User: The target is the heat shock protein HslJ from Sinobacterium: MKKILLAALIASTAACSQLNGVTDMMSSDSLVGKWDISSINNEAVNEDSKAYIEFGKDGKVHGNSSCNNFTGGFDIAKMGLDFGPIAGTRKLCDNAANLQETKLLQALPKVSDYGIEDGGLVLKDAEGNTLVKAQRQ

The starting design is an 89-residue minibinder: GYYIPVEVVVYYKDGSQLTILPLVKIENKEAKISVFDENGNPVTVKSAKVTFGIEEEDDDDIDYYATFELETDYGKIEFPIYFNEDDNQ

In silico complex, binder last:
């Protein structure tokens, strides 16, 4: 009896190939992950800010403004970065946090492009103006 | 059980925004949702998906949450609701 269980347990190489193919298409290896926001419209965030934005491999973005959580979709297949509508809850925090939240959540839907420079993320509008700067966590 | 009111604001590229008011009821790991606009008019929810999870804080606190993904006439909207174990009754 020939039990050639050529179980071909050599499936490990196939898994690596699939992973590379997907990430190469989106150029997402550099974008995916969590980024601590450092400035909005070229103004530094509040000193105690914990604001962040996280890009998922599933095309979903989420984060916190230092007050409320927010979510949305993003797409990079259109030669840049485009957010869908950004939705957030609306609890009230202190005045500085509320103002920062408004600036951030109004800026994110305007994003049309991104760049990664010296380990930092820059989100830009269609005219090339900087909207958000962040650092990888 | 009780409905939990949530206020959600949606921000659009043109600078406009829309406020909606989900009412969420969580019982026995199930969720029911009704959505209204800020004038109290019903918002049509074409589909809803809920995902339950936990989040551990630095102080060993455990937050229970449900993430809602709604398909509405105003687009796809996603938001979390945090709750404690008493709300799961």
């Amino acid at each position: 009896m020939k039990k050639i269980l050529l179980a071909a347990l050599i499936a490990s190489t196939a898994a690596c190939s699939q992973l590379n193919g997907v990430t190469d298409m989106m150029s997402s290896d550099s974008l995916v992950g969590k980024w601590d926001i450092s400035s909005i419209n070229n103004e530094a965030v509040n000193e105690d800010s914990k604001a962040y934005i996280e890009f998922g491999k599933d095309g979903k973005v989420h984060g916190n403004s230092s007050c409320n959580n927010f979510t949305g979709g993003f797409d990079i297949a259109k030669m840049g970065l485009d957010f869908g509508p950004i939705a957030g809850t609306r609890k009230l925090c202190d005045n500085a946090a509320n103002l920062q939240e408004t600036k951030l959540l109004q800026a994110l839907p305007k994003v049309s492009d991104y760049g990664i420079e010296d380990g930092g993320l820059v989100l830009k509008d269609a005219e090339g103006n900087t909207l958000v700067k962040a650092q990888r966590q | 059980g009780y409905y939990i009111p949530v206020e959600v604001v949606v921000y659009y590229k043109d600078g406009s925004q829309l406020t909606i008011l989900p009412l969420v009821k969580i019982e026995n790991k199930e969720a029911k949702i009704s959505v209204f606009d800020e004038n109290g008019n019903p918002v049509t929810v074409k589909s809803a998906k809920v995902t339950f999870g936990i989040e551990e804080e630095d102080d060993d606190d455990i937050d229970y949450y449900a993430t809602f993904e709604l398909e509405t006439d105003y687009g796809k909207i996603e938001f979390p609701i945090y709750f404690n174990e008493d709300d799961n009754q």

How does it sit?

Model: Every structure and effect described here is a computed prediction, not a measurement. The binder's first strand pairs with the target's backbone, with E7, V9 and Y11 hydrogen bonding to target R90, G88 and I86, respectively. Just beyond that strand, binder K13 forms a salt bridge with target D82. Binder E69 and E78, on strands 5 and 6, both pair with target K60.

User: Binder E7 also has a salt bridge to target R90, Y11 rests against target L105 and Q106, and E69 meets target K60. What does E7->F/Y11->S/E69->T do to the strength of the complex?

Model: It is predicted to weaken it greatly, and no reliable pose emerges. Losing two acids and an aromatic ring could remove both charge pairing and packing, but this design cannot separate those effects.

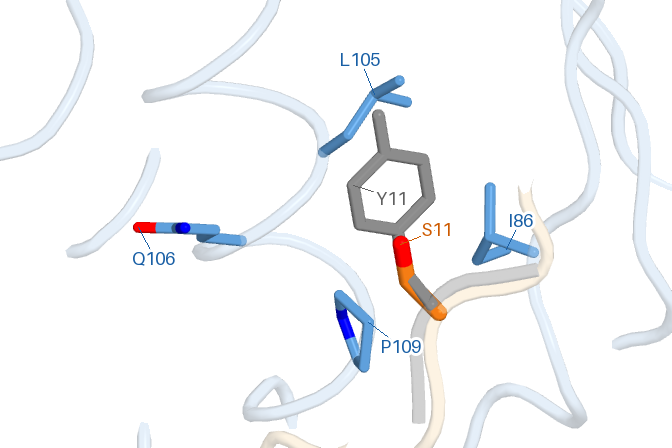
Y11->S, with the old side chain gray, the new one orange, and target I86, L105, Q106 and P109 blue. Dashes in these pictures mark polar contacts in a single prediction; the text counts only contacts that most of the models share.

User: Binder E57, D63 and D87 have no lasting target contacts. With E57->D/D63->E/D87->N, does the binder hold on any differently?

Model: Not really; the predicted hold is about the same. The pose shifts, but none of the new side chains finds a steady partner.

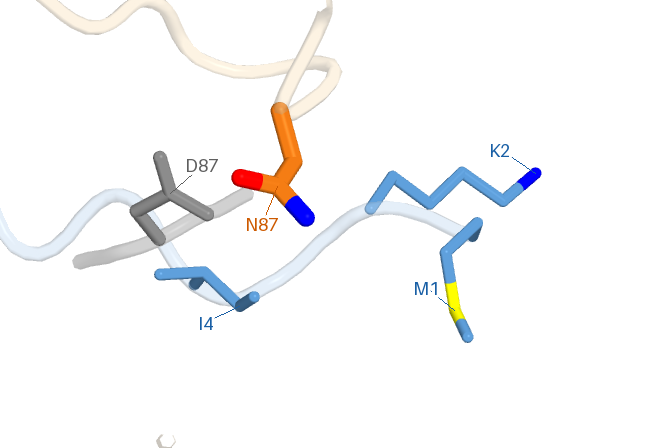
D87->N near target M1, K2 and I4, with the old binder laid onto the new pose.

User: Predict the outcome of D87->N alone, at that unengaged loop position, on complex formation.

Model: Complex formation is predicted to be essentially unaffected. The amide, like the acid, makes no steady contact.

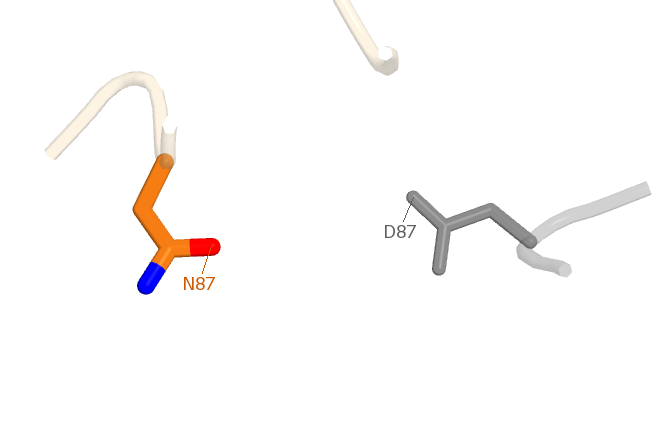
D87->N, with the old binder laid onto the new pose and no target residue nearby.

User: Binder E57, on strand 4, has no regular target partner. Is E57->D alone worse at binding than the running best?

Model: No, it is predicted to be equivalent. The shorter acid keeps the charge and stays out of the interface.

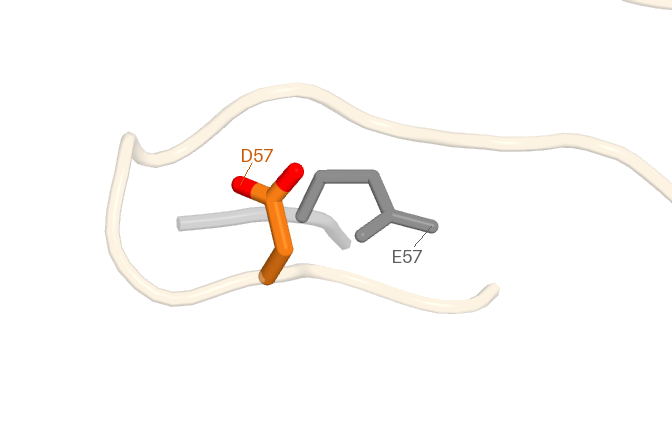
E57->D, with the old binder overlaid on the new pose and no target residue in range.

User: Binder V10, on the first strand, grazes target P85, I86 and A87. What does V10->K do to the strength of the complex?

Model: It weakens it in the prediction. Lysine brushes only target P85 and I86, and binder E78 loses its bridge to target K60. A strand-favoring, nonpolar residue probably suits this patch better than a long, charged one.

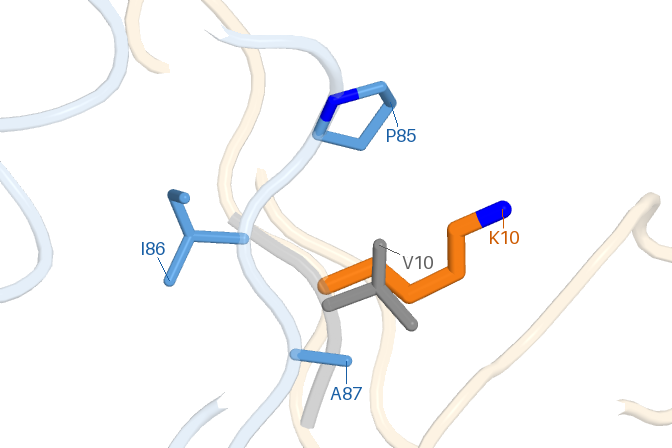
V10->K beside target P85, I86 and A87.

User: Binder P22, in strand 2, makes no steady target contact. Does P22->L change the hold?

Model: The modelled hold is much as before. Leucine does not engage the target either.

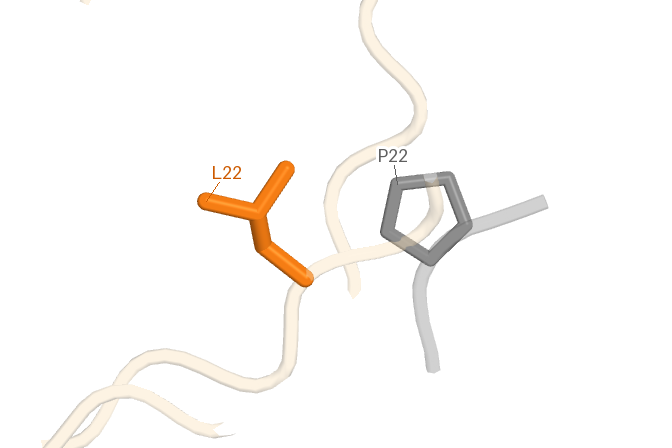
P22->L, with no target residue close enough to draw.

User: Binder E57, D61 and D87 all lack stable target partners. Predict the outcome of E57->D/D61->E/D87->N.

Model: Complex formation is expected to stay about the same. These mild swaps add no lasting contact.

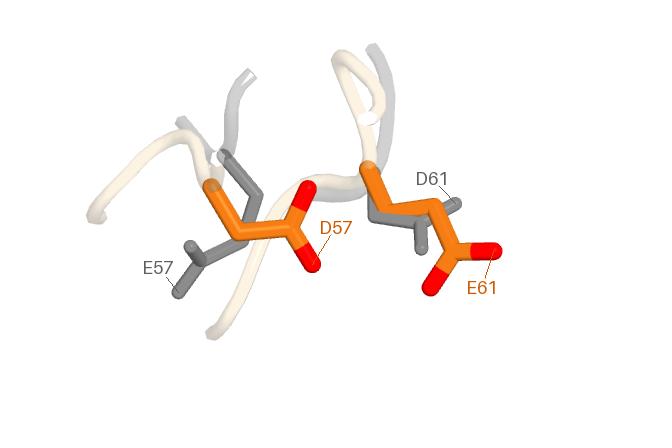
E57->D/D61->E, away from the target, with the old binder laid onto the new pose.

User: Binder E7 pairs with target R90, Y12 lies on target P85, and I77 skims target A87. Is E7->R/Y12->F/I77->L worse at binding than the running best?

Model: Yes, it is predicted to be worse. R7 keeps the backbone bond to target R90 but loses the packing and salt bridge, and binder E69 releases target K60. F12 and L77 both lie against target P85, binder Q17 gains a hydrogen bond to target Q106, and binder F79 settles on target A87. Repulsion between the arginines may outweigh those gains, though no swap is isolated.

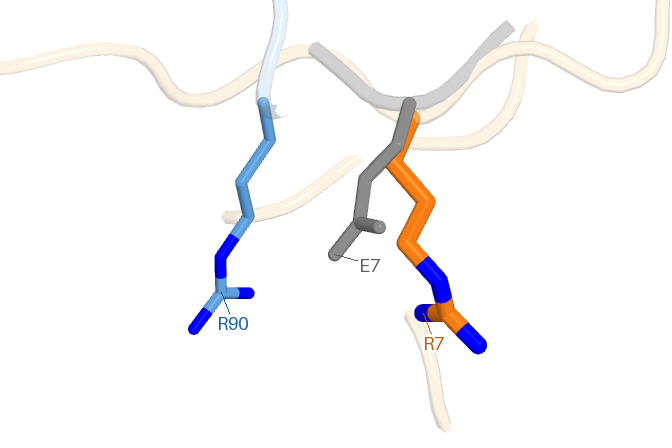
E7->R beside target R90.

User: Back to binder V10 and its light touch on target P85, I86 and A87. What does V10->I do to the complex's strength?

Model: Nothing notable is predicted. Isoleucine brushes the same residues, and binder Q17 gains a hydrogen bond to target Q106. Unlike lysine, it preserves valine's branched, nonpolar character, which may explain the tolerance.

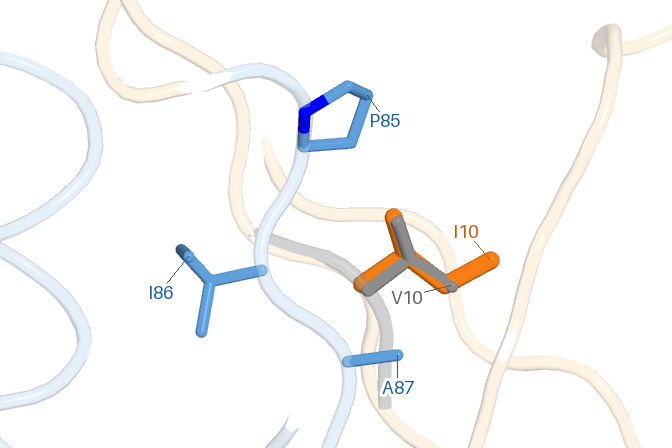
V10->I beside target P85, I86 and A87.

User: Binder Y12 touches target P85, E69 and E78 pair with target K60, and E78's backbone bonds to target T71. Does Y12->H/E69->W/E78->L hold on differently?

Model: Yes, it is predicted to lose hold, with no dependable pose. Removing both acidic partners of target K60 is a plausible cause, although the histidine may contribute.

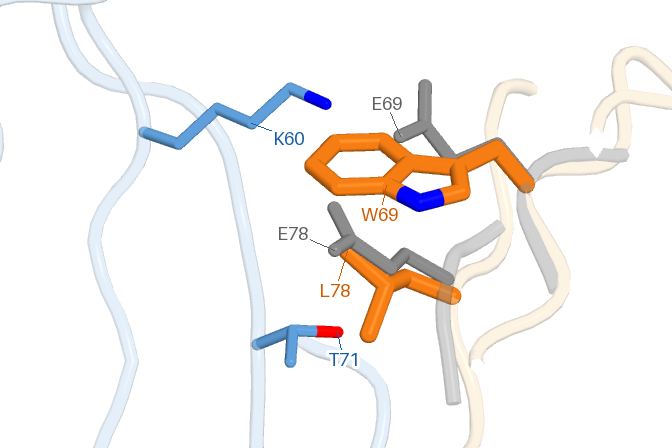
E69->W/E78->L near target K60 and T71, with the variant laid onto the earlier pose.

User: Binder Y11 leans on target L105 and Q106, N28 has no steady partner, and Y82 just reaches target N69. Predict the outcome of Y11->N/N28->D/Y82->F.

Model: Complex formation is predicted to be disfavored. N11 keeps the backbone bond to target I86, adds another hydrogen bond there and still touches target L105, but no longer Q106. F82 rests on target N69, and D28 stays free. The pose shifts, and binder E78 loses its bridge to target K60. The small amide may not replace the ring's packing, though the other swaps could share the blame.

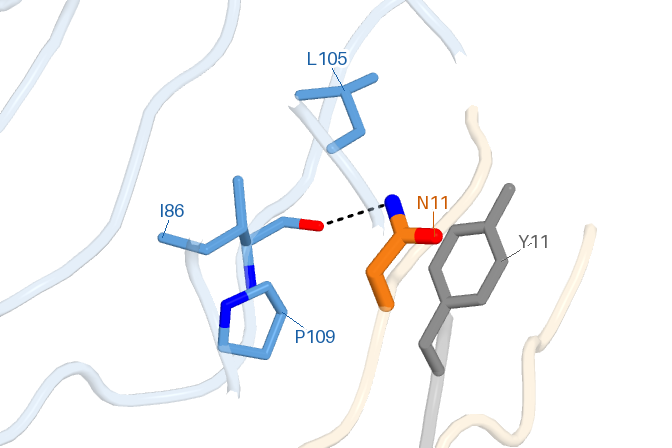
Y11->N near target I86, L105 and P109, with the old binder laid onto the new pose.

User: Is Y11->S alone, replacing the ring that meets target L105 and Q106, worse at binding than the running best?

Model: Yes, predicted binding is far worse, and the binder has no trustworthy placement. Serine could still make backbone bonds, so the loss probably reflects the missing tyrosine side chain. This swap could by itself account for the first design's result.

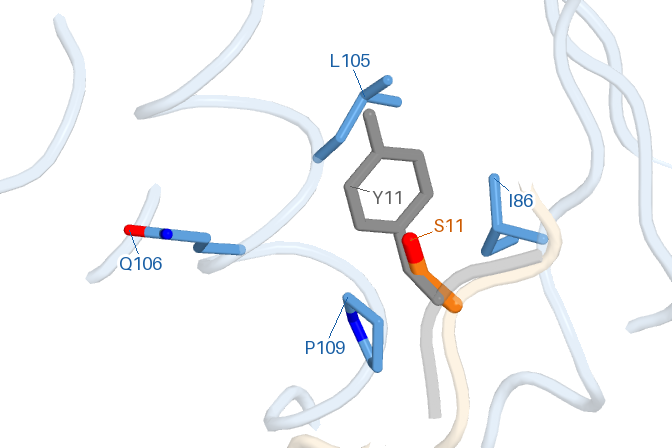
Y11->S with target I86, L105, Q106 and P109.

User: Binder K13 pairs with target D82, lies against target P109, and bonds to the backbone of target P109 and V111. Binder E78 meets target K60 and T71, and F79 grazes that threonine. What does K13->L/E78->D/F79->R do to the complex's strength?

Model: It is predicted to weaken it sharply, leaving the pose uncertain. Leucine cannot supply lysine's charge or side-chain hydrogen bonds, aspartate has less reach, and arginine brings a positive charge beside that acid. Any of these could matter.

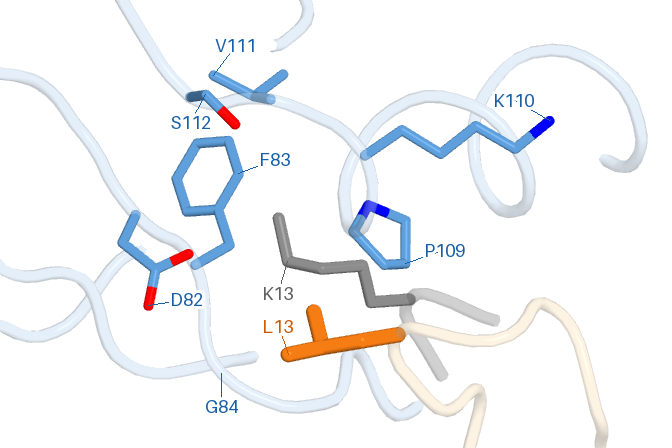
K13->L near target D82, P109 and V111, with the variant laid onto the earlier pose.

User: Binder S16, on strand 2, has no lasting target contact. With S16->K, does the binder hold on any differently?

Model: Yes, it is predicted to hold on far better, and this becomes the running best. K16 has no steady contact either. Binder F79 now rests on target A87, while E69 loses its bridge to target K60 and E78 its backbone bond to target T71. These contacts do not explain so large a gain.

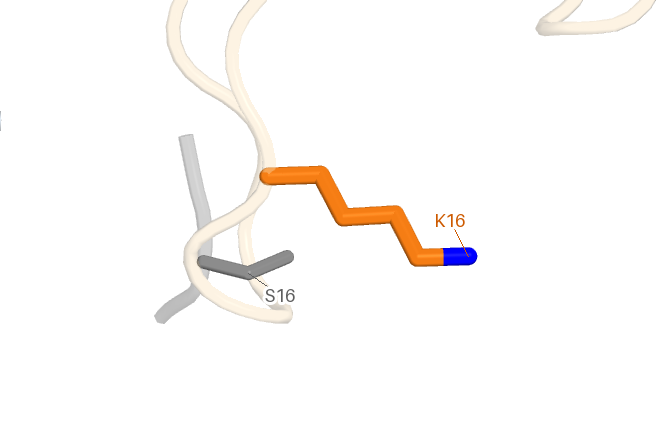
S16->K, with the old binder laid onto the new pose and no target residue nearby.

User: With K16 carried forward, predict the outcome of N28->D/E57->D/D63->E, all at positions without stable target contacts.

Model: Complex formation is predicted to be little changed. The replacements also stay unengaged and are not kept.

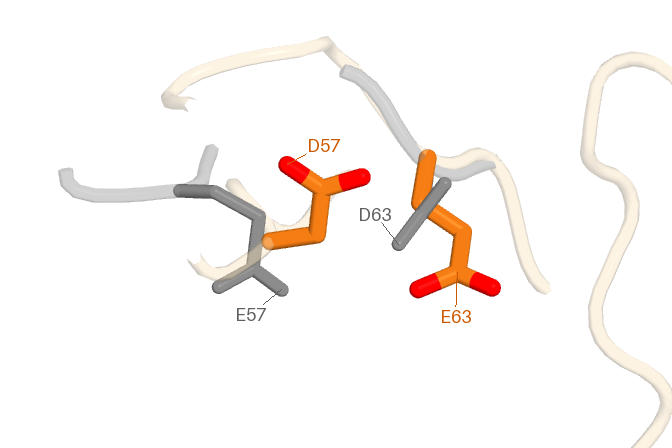
E57->D/D63->E, away from the target, with the old binder overlaid on the new pose.

User: Binder V10 and F79 now rest on target A87, and Y11 on target L105 and Q106. Is V10->I/Y11->F/F79->L worse at binding than the running best?

Model: Yes, it is predicted to be much worse. I10 and L79 still meet target A87, I10 also presses on target P85, and binder V6 reaches target T89. F11 retains its backbone bond to target I86 and packing against L105, but loses Q106. Since V10->I was tolerated earlier, the missing hydroxyl at 11 or ring at 79 seems the likelier cause, though neither is isolated.

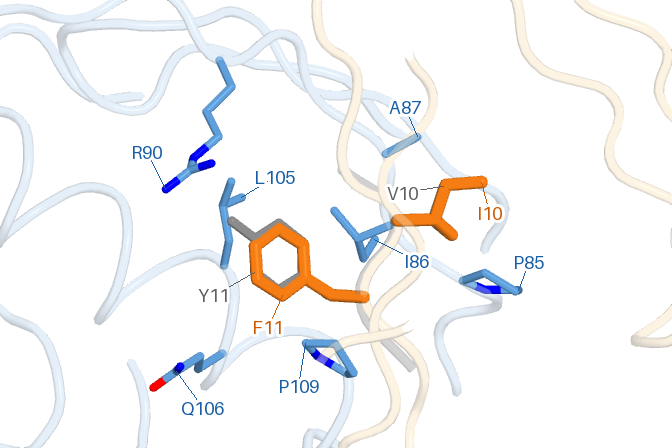
V10->I/Y11->F among target P85, I86, A87, R90, L105 and Q106.

User: Binder D61, on strand 5, has no regular target partner. What does D61->E do to the complex's strength?

Model: Nothing notable, by the prediction. The longer acid still forms no lasting contact.

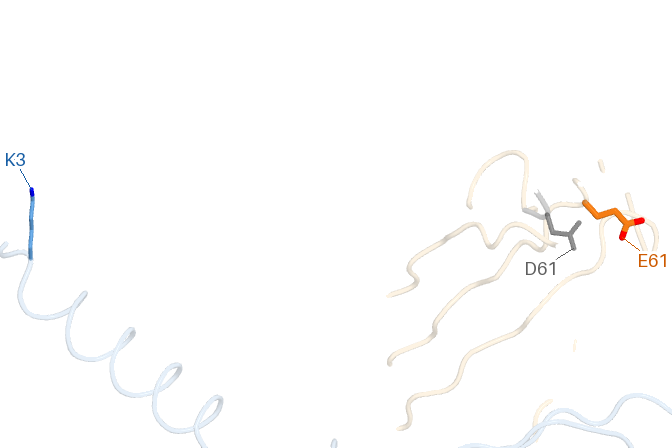
D61->E near target K3.

User: Binder I26 sits in a loop without steady target contact. Does I26->L change the hold?

Model: Not really; the computed hold is similar. One nonpolar side chain replaces another outside the interface.

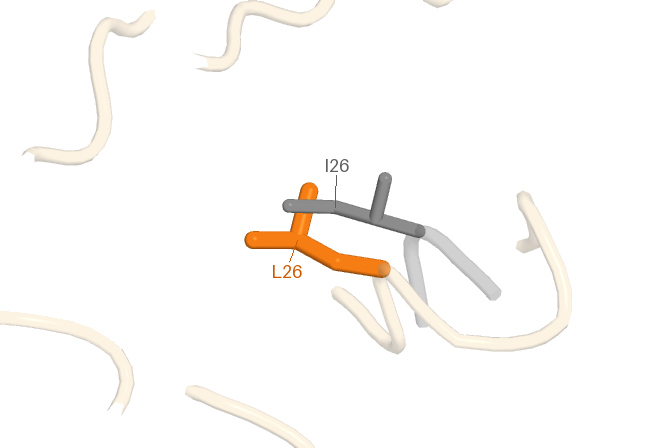
I26->L, with no target residue in range.

User: Binder K25, D63 and D87 make no stable target contacts. Predict the outcome of K25->S/D63->E/D87->N.

Model: Complex formation is predicted to be favored, making this the running best. N87 hydrogen bonds to target K91, while S25 and E63 remain unengaged. That bond may help, but D87->N alone was neutral in the starting design and K25->S is never isolated, so the credit belongs to the combination.

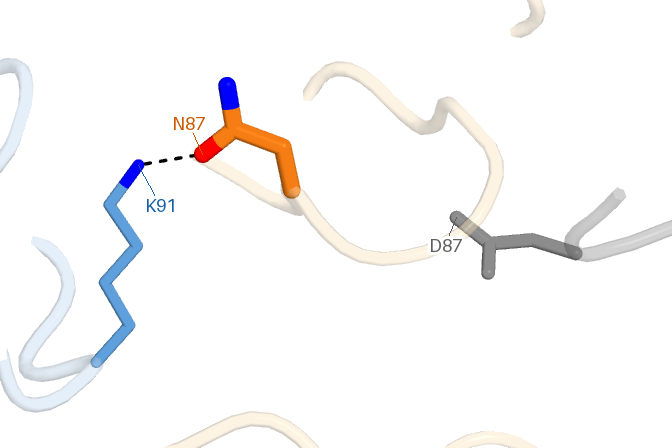
D87->N beside target K91, with the old binder laid onto the new pose.

User: Which design is best overall?

Model: The one carrying S16->K/K25->S/D63->E/D87->N, with a confidently modelled interface and far better predicted binding than the start: GYYIPVEVVVYYKDGKQLTILPLVSIENKEAKISVFDENGNPVTVKSAKVTFGIEEEDDDDIEYYATFELETDYGKIEFPIYFNEDNNQ

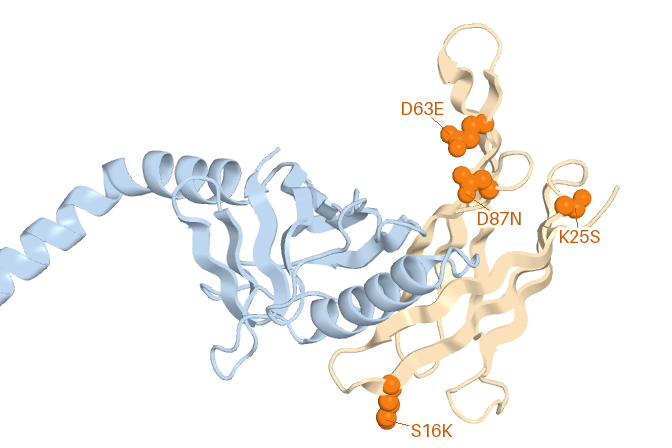
The final complex, with the target pale blue, the binder pale orange and the changed side chains as orange spheres.

User: What does this target want from a binder?

Model: The predictions favor a strand whose positions 7, 9 and 11 pair with the backbone of target R90, G88 and I86. Tyrosine at 11 has the clearest support: in the final design it packs against target L105 and Q106 and hydrogen bonds to target R90. Binder position 10 suits valine or isoleucine, and lysine at 16 is strongly favored for reasons the contacts leave open.

Combined swaps give more tentative support to binder E7 beside target R90, K13 for target D82 and the nearby backbone, E78 for target K60, rings at 12 and 79 against target P85 and A87, and N87 near target K91, alongside binder S25 and E63.

The predictions argue against shrinking binder Y11 or putting lysine at 10, and less firmly against facing target R90 with arginine or stripping away the acids that meet target K60. Conservative swaps away from the interface are expected to do little on their own.